Designing a minibinder against a hemerythrin-like domain-containing protein from Tissierellia bacterium

Target sequence: MENKSYTDIINEIVSTNHKYLLSEMPEIARLSSTVLRVHGREHRELRDVHRLFNNTKTVLEQDLIMKEVDIFPYIKMYERKPDDKLLEEIKFNLEELEKDYNEIENNLKELREITNDYTAPDDGCQTYEKTFEKLEEFEGIVLENIKLERSMYSKLK

Starting binder, 64 residues: MSIREQHIQFIIDWFKENPNASAMDFLIKHGRKYFRYFYFVLGYDFDEFEELVEDIREEVRRAR

The predicted pose of the binder on its target:
């Protein structure tokens, strides 16, 4: 069966997933702040929506850097020249990343719960609806990429 | 000497001191620290940085 190389998978993650996150997270952060400002009195859970999203954004931004600088280069090097010390270093950094991925998954689970599956309230404006639509898209893309990455990492010997 | 030049000079000096080392040997030992500079300040991706390291290695070897 066709298996992409680690390098091909990594290049795809960087060119698609990381570019999406860098372009979209600032917009989602702005939208979450706007909705909180406008509707926060009537919908107190929007404080938690804003907090959970921005905490997730901060962790993802830190992880994006760690992956592009400290993890992905060494996986590419390992693919070309397997080395036990290199593998140990990769696995050590992956342990830290996995802790972050568990935090992200917990935050996204809570985000879905407090938004009632990203359902804007009847009295919500179009900005409210857009914000929740983008949050659901964000959740799907993040979770799917975490699955892709875990599949790749599980194959490292 | 500029910070960029200092980083380049370290790589040059490392290959002078390690004449049989590959670019991979440098990247495993020092690449994390030095790539961080090129990534954050100069906008290099890893493939571009690796190419720079290989170019420096070849230049040092030719000058021997």
């Amino acid at each position: 069966m066709e298996n992409k190389s680690y390098t091909d998978i990594i290049n795809e993650i960087v060119s698609t997933n990381h570019k999406y996150l860098l372009s979209e997270m600032p917009e989602i952060a702005r939208l979450s702040s706007t909705v909180l400002r406008v509707h926060g009195r009537e919908h107190r859970e929007l404080r938690d929506v804003h907090r959970l999203f921005n905490n997730t954004k901060t962790v993802l931004e830190q992880d994006l850097i760690m992956k592009e600088v400290d993890i992905f280069p060494y996986i590419k090097m390992y693919e070309r020249k397997p080395d036990d010390k290199l593998l140990e270093e990769i696995k050590f950094n992956l342990e830290e990343l996995e802790k972050d991925y568990n935090e992200i998954e917990n935050n996204l689970k809570e985000l879905r719960e407090i938004t009632n599956d990203y359902t804007a309230p009847d009295d919500g404006c179009q900005t409210y609806e857009k914000t929740f639509e983008k949050l659901e898209e964000f959740e799907g893309i993040v979770l799917e990429n975490i699955k892709l990455e875990r599949s790749m990492y599980s194959k490292l010997k | 000497m500029s910070i960029r030049e200092q980083h380049i000079q370290f790589i040059i000096d490392w290959f002078k001191e390690n004449p049989n080392a590959s670019a991979m040997d440098f990247l495993i030992k020092h690449g994390r620290k030095y790539f961080r500079y090129f990534y954050f300040v100069l906008g290099y991706d890893f493939d571009e940085f690796e190419e720079l390291v290989e170019d420096i290695r070849e230049e040092v070897r030719r000058a021997r």

The binding labels here rest on predicted structures, so structures and outcomes alike are computed, not measured.

1. Problem: F46, in the binder's third helix, rests against the target's P73 and M77. Label the F46Y variant as a predicted gain, loss or neutral for binding. Solution: Loss, so the starting design stays. The variant has no reliably modelled placement on the target. Tyrosine adds only a hydroxyl, which may be costly to bury against nonpolar proline and methionine.

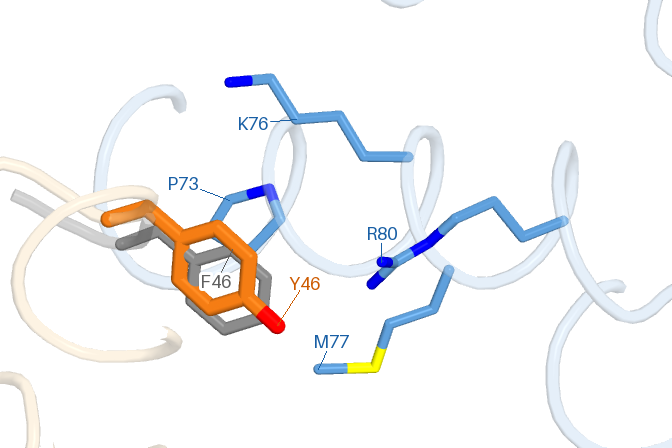
F46Y beside target P73, K76, M77 and R80, with the old side chain gray, the new one orange and target residues blue. Dashes in these pictures mark polar contacts in a single prediction; the text follows the consensus of the predictions, so the two can differ.

2. Problem: R36, in the binder's second helix, lies against the target's V69 and forms a salt bridge with its D70. Is a gain, a loss or no change predicted from R36G? Solution: A loss, and the substitution is dropped. The complex cannot be modelled with confidence. Glycine offers neither charge nor packing surface, and its flexibility may also weaken the helix.

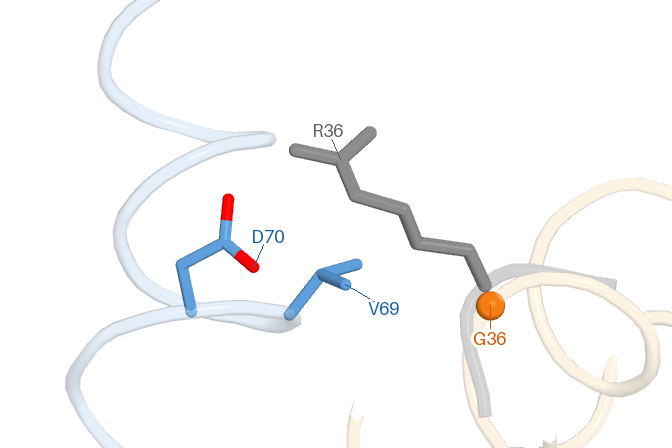
R36G with target V69 and D70.

3. Problem: Binder I28 grazes the target's M77, Y39 hydrogen-bonds to E68 and packs against E68 and V69, F40 covers I65, and E50 pairs with R80. Are I28V, Y39F, F40Y and E50M together likely to harm binding? Solution: Yes, they are predicted to be harmful, and none is kept. The binding position becomes uncertain. Removing the hydroxyl at 39 and the charge at 50 could both matter, but this design cannot separate their effects from the others.

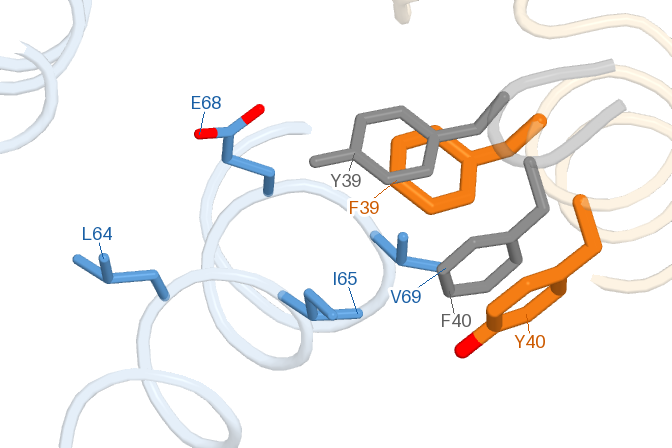
Y39F and F40Y with target L64, I65, E68 and V69.

4. Problem: Binder M24 touches the target's M77 and R80, F35 lies on V69 and P73, and E50 pairs with R80. Binder R32 forms salt bridges with target D70 and E89, and meets Y74 through packing and a backbone hydrogen bond. How would you characterise the impact of M24L, R32L, F35Y and E50P on the modelled bound state? Solution: It is strongly destabilised, and the starting design stands. No dependable complex emerges. Lost charge pairs and a proline within a helix are plausible causes, though neither is tested alone.

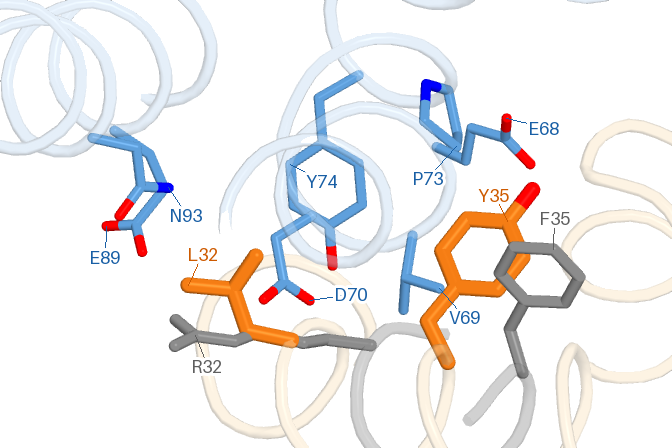
R32L and F35Y with target residues including V69, D70, P73, Y74 and E89.

5. Problem: Binder E50, in the third helix, forms a salt bridge with the target's R80. What is the predicted verdict on E50D? Solution: Beneficial, and this becomes the best design so far. D50 keeps the salt bridge, while binder M24 loses contact with R80. The shorter acid may hold the arginine in a more favorable position in this design, but the contacts do not clearly explain the gain.

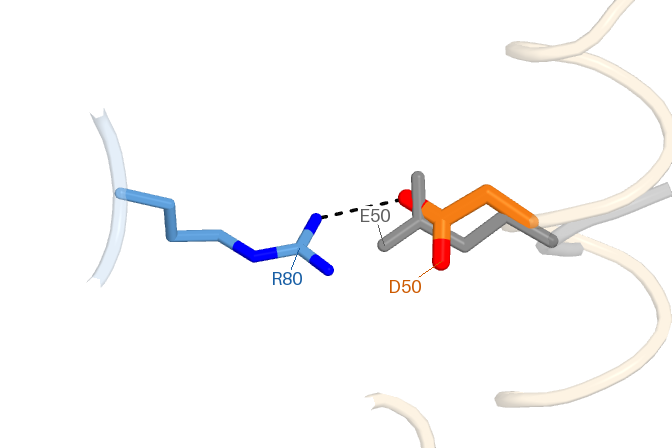
E50D with target R80.

6. Problem: In the best design so far, binder F46 touches the target's P73, K76 and M77. Label the F46M variant as a predicted gain, loss or neutral. Solution: Neutral, so F46 stays. M46 packs against target P73, Y74 and M77. Binder M24 gains contact with target D83 and L86, and I28 with K85, but Y39 lets go of E68 and F40 of I65. These changes may cancel, and a flexible nonpolar chain appears to be an adequate replacement for the ring.

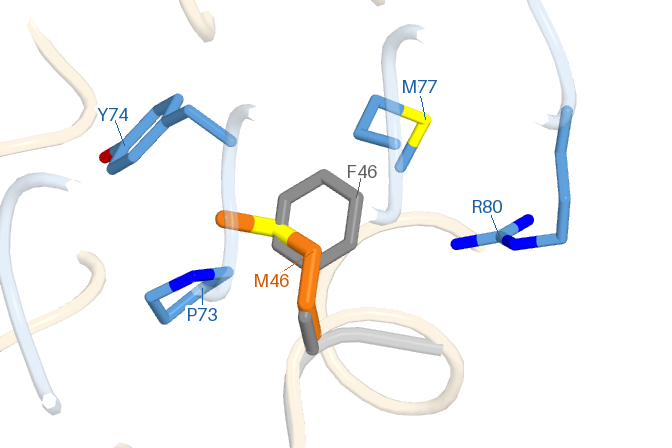
F46M with target P73, Y74, M77 and R80, the old binder superimposed on the new pose.

7. Problem: Binder M24 now touches the target's M77 and K81. F35 covers target V69 and P73, R36 meets V69 and D70, and F46 lies on P73, K76 and M77. Do you expect a gain, a loss or no change from M24A, F35Y, R36K and F46L? Solution: A large predicted loss, and all are discarded. The binder has no trustworthy placement. Smaller side chains at 24 and 46 may leave gaps, although the other substitutions could be equally responsible.

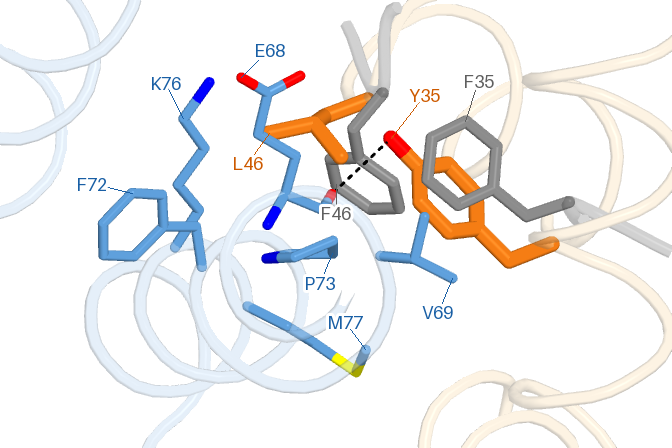
F46L and F35Y with target residues including V69, P73, K76 and M77.

8. Problem: Binder R32, in the second helix, forms salt bridges with the target's D70 and E89. Is R32Y likely to be harmful to binding? Solution: Yes, it is predicted to be harmful, so R32 remains. Y32 packs against target D70 and Y74, and binder M24 regains contact with R80, but the salt bridges disappear. Ring packing without polar bonds to these acids seems a poor exchange.

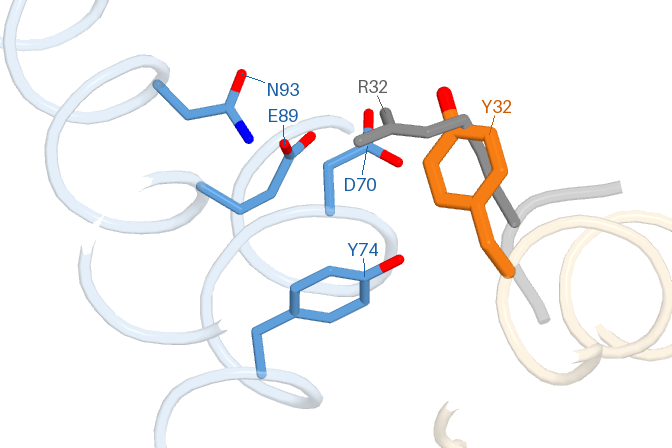
R32Y with target D70, Y74, E89 and N93.

9. Problem: Binder R32 pairs with the target's D70 and E89, and R36 pairs with D70 while touching V69. Binder F35 and F46 cover target V69, P73, K76 and M77 between them. How do R32S, F35Y, R36Y and F46M affect the modelled bound state? Solution: It is greatly destabilised, and the best design so far is unchanged. The model settles on no convincing arrangement. F46M is tolerated alone, which points toward the others, perhaps the removal of both arginines facing D70.

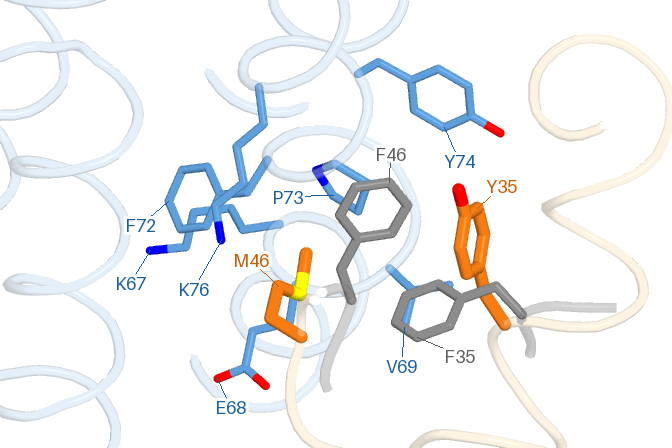
F46M and F35Y with target residues including V69, P73, Y74 and K76, the variant superimposed on the earlier design's pose.

10. Problem: Binder D47, in the third helix, forms a salt bridge with the target's K76. What is the predicted verdict on D47Q? Solution: Strongly detrimental, so D47 is retained. Confidence in the binder's placement is lost. Glutamine can hydrogen-bond but carries no charge, suggesting that attraction to the lysine helps position this design.

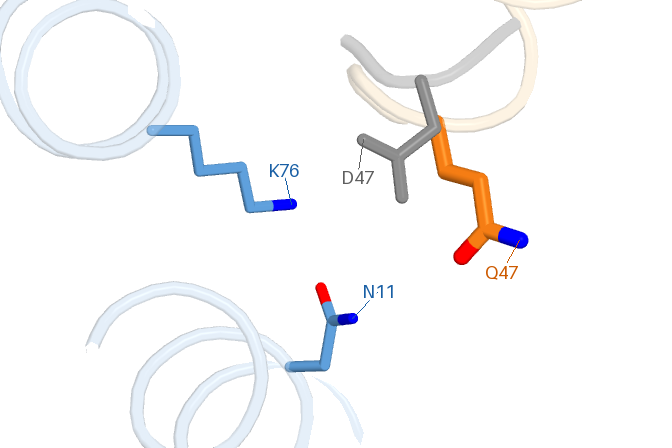
D47Q with target N11 and K76.

11. Problem: Binder Y39 hydrogen-bonds to the target's E68 and packs against both E68 and V69. Label Y39R as a gain, loss or neutral for predicted binding. Solution: Loss, and Y39 stays. R39 forms a salt bridge with E68, and binder F40 picks up contact with V69, but position 39 gives up its own packing. An exposed charge pair may not repay the surface that the ring covered.

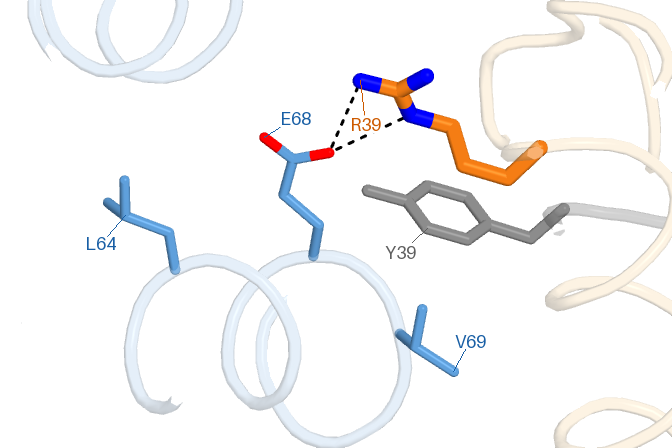
Y39R with target L64, E68 and V69.

12. Problem: Binder M24 touches the target's M77 and K81, Y39 meets E68 and V69, F40 covers I65, and D50 pairs with R80. Is a gain, a loss or no change predicted from M24E, Y39R, F40R and D50V? Solution: A large loss, and nothing is carried forward. No reliable complex is predicted. Y39R is already unfavorable alone, and placing charges at nonpolar contacts while removing the acid facing R80 may add to the cost.

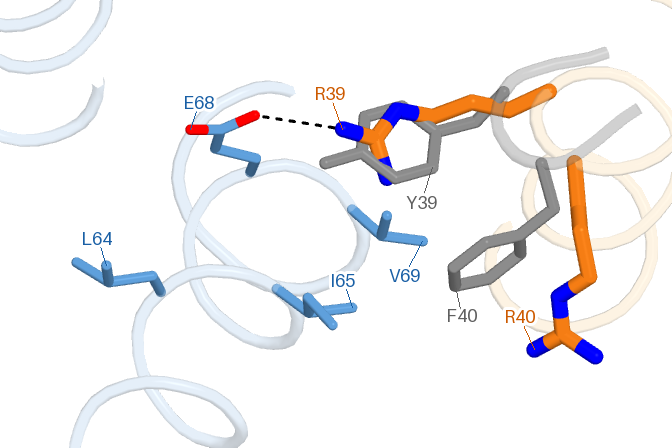
Y39R and F40R with target L64, I65, E68 and V69.

13. Problem: Binder M24, early in the second helix, packs against the target's M77 and K81. Is M24I likely to be harmful to binding? Solution: No, it is predicted to be highly beneficial and gives the new best design so far. I24 keeps those contacts and adds target R80. Nearby, binder D25 gains a salt bridge with K81, and I28 packs against K81 and L86. The stiffer, branched side chain may seat this end of the helix more snugly, bringing its neighbors into contact.

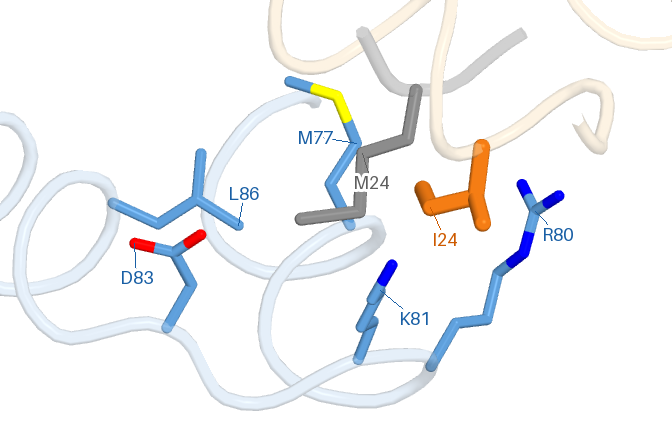
M24I with target M77, R80, K81, D83 and L86.

14. Problem: Binder D50 pairs with the target's R80, now in a design carrying I24. How would you characterise the impact of D50E on the modelled bound state? Solution: It is strongly destabilised, so D50 stays. E50 still pairs with R80, binder L27 gains a backbone hydrogen bond to target Y74, and R32 packs on D70. However, binder I24 loses R80, and D25 and I28 both lose K81. In this setting the longer acid seems to disturb the contacts that came with I24.

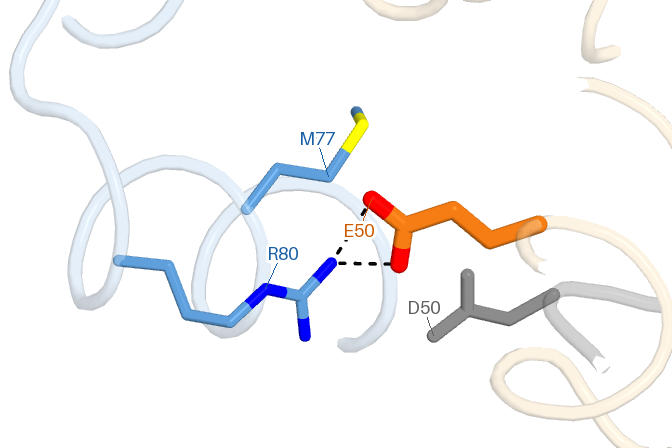
D50E with target M77 and R80.

15. Problem: Binder L27 touches the target's M77, R32 pairs with D70 and E89, Y39 meets E68 and V69, and D50 pairs with R80. What is the predicted verdict on L27F, R32H, Y39K and D50E together? Solution: Beneficial, and all are carried into the best design so far. The binder shifts on the target. F27 packs against target Y74 and M77, and H32 hydrogen-bonds to D70 and E89 while packing on D70 and Y74. Each also makes a backbone hydrogen bond with Y74. K39 pairs with E68 and touches V69, and E50 pairs with R80 and K81. Binder I24 leaves target R80 and meets D83 and L86, D25 trades K81 for K85, and I28 loses K81. No single substitution can take the credit, but the shifted position may accommodate the glutamate that is unfavorable alone.

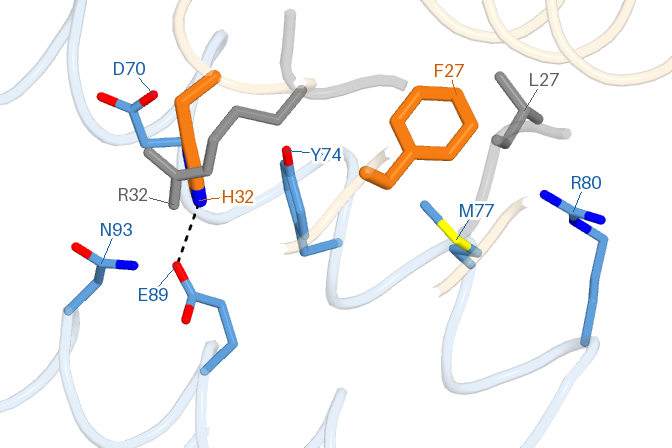
R32H and L27F with target residues including D70, Y74, M77 and E89.

16. Problem: Binder R36 still lies on the target's V69 and pairs with D70. Label the R36L variant as a predicted gain, loss or neutral. Solution: Loss, so R36 is kept. L36 preserves the V69 contact but cannot form the salt bridge, and binder H32 loses its hold on target Y74 and its hydrogen bond to E89. Together with R36G, this suggests that the charge matters, perhaps also by steadying the neighboring helical turn.

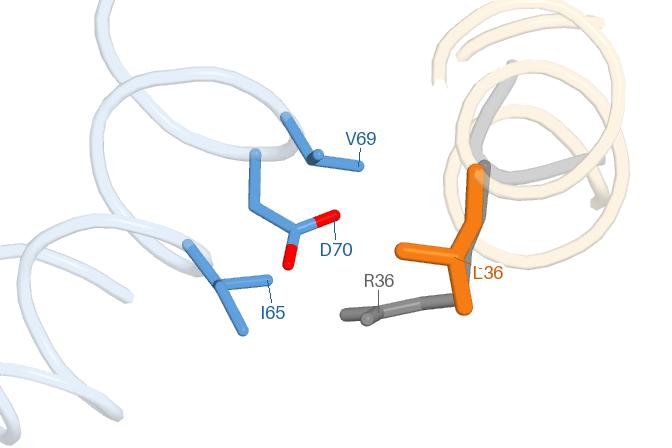
R36L with target I65, V69 and D70.

17. Problem: Binder I24 touches the target's D83 and L86, F27 meets Y74 and M77, F35 covers V69 and P73, and K39 pairs with E68 while touching V69. Do you expect a gain, a loss or no change from I24L, F27Y, F35A and K39M? Solution: A large predicted loss, and the set is discarded. L24 and Y27 keep their predecessors' contacts. A35 only brushes V69, and M39 keeps V69 but loses E68. The missing ring and charge are the likeliest causes, though neither is isolated.

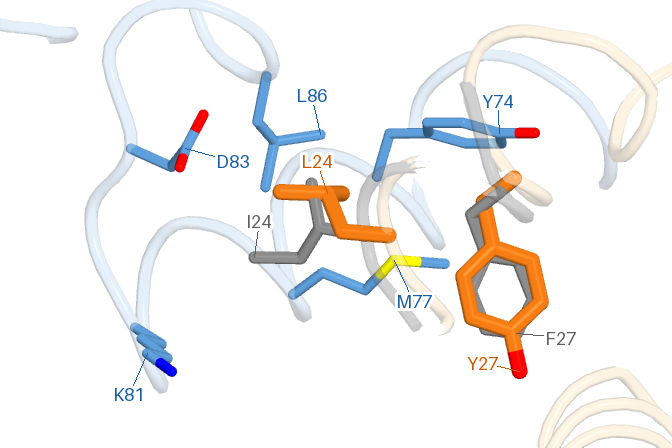
I24L and F27Y with target Y74, M77, K81, D83 and L86.

18. Problem: Binder H32 hydrogen-bonds to the target's D70 and E89, packs against D70 and Y74, and makes a backbone hydrogen bond with Y74. Is H32R likely to be harmful to binding? Solution: Yes, it is predicted to be very harmful, and H32 stays. R32 packs against and forms salt bridges with target D70 and E89, keeps the backbone bond and adds a hydrogen bond to N93, but no longer packs on Y74. The contacts hardly explain so large a loss. Compact histidine may fit better here by combining ring packing with polar bonds.

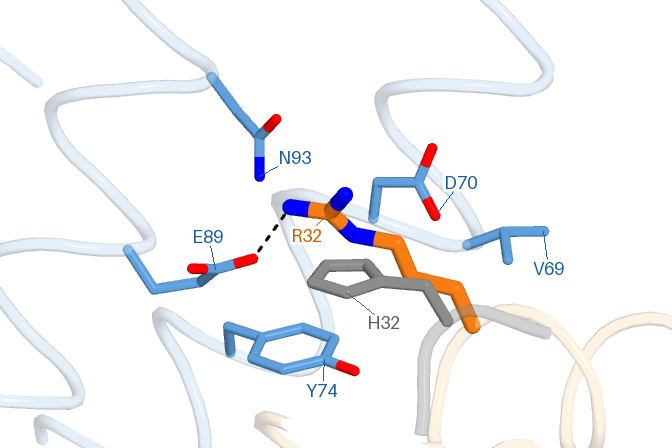
H32R with target V69, D70, Y74, E89 and N93.

19. Problem: Binder I3, in the first helix, makes no consistent contact with the target. How would you characterise the impact of I3L on the modelled bound state? Solution: It is essentially unaltered, and I3 is retained. L3 makes no consistent contact either, so exchanging similar nonpolar side chains here probably has little bearing on the interface.

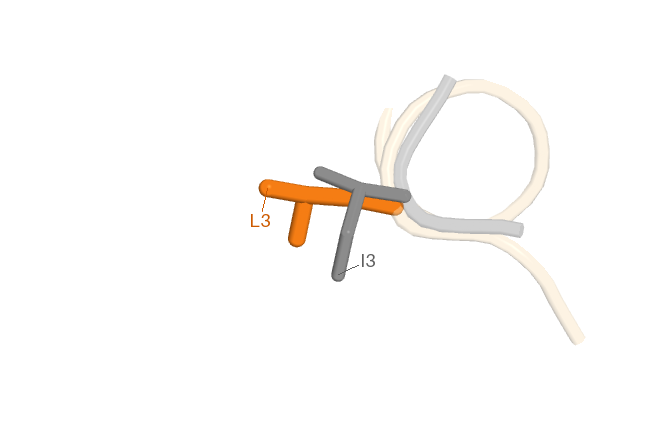
I3L, with no target residue near enough to be drawn.

The best design overall is design 15, which has a confidently modelled interface and is predicted to bind far better than the start. It carries M24I, L27F, R32H and Y39K, with position 50 back at glutamate.

Final binder: MSIREQHIQFIIDWFKENPNASAIDFFIKHGHKYFRYFKFVLGYDFDEFEELVEDIREEVRRAR

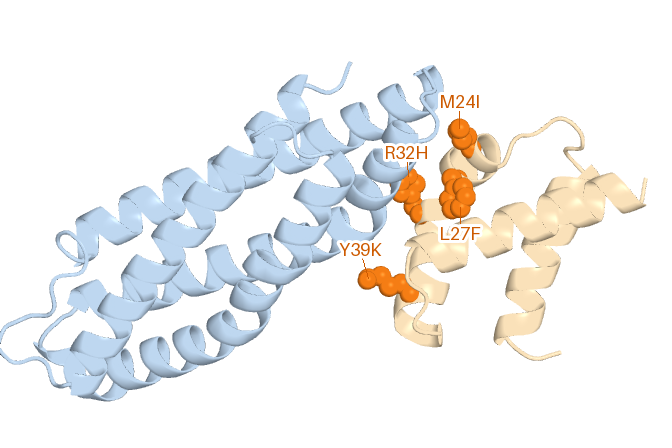
The whole final complex, with the target pale blue, the binder pale orange and side chains that differ from the start shown as orange spheres.

The predictions favor a binder whose second and third helices cover the target's nonpolar surface. Binder F35 and F40 share target I65, V69 and P73, while F27 and F46 share P73, Y74 and M77. Phenylalanine or methionine suits position 46. Branched I24, the most favorable single substitution, joins I28 against target L86.

Around this packing, the predictions favor polar partners for the target's charges. Binder R36 pairs with target D70, and H32 bonds to D70 and E89 while resting on Y74. Binder K39 reaches target E68 without giving up V69, D25 meets K85, and an acid at 50 faces R80, its preferred length depending on the surrounding design. Binder D47 is also worth keeping, although its earlier salt bridge with K76 is not among the final contacts.

The predictions argue against removing the charge at binder 36 or 47, placing tyrosine at 32 or 46, and giving up packing for a salt bridge, as arginine does at 39 and when it replaces H32. Shrinking F35 is suspect too, though it is tested only alongside other substitutions.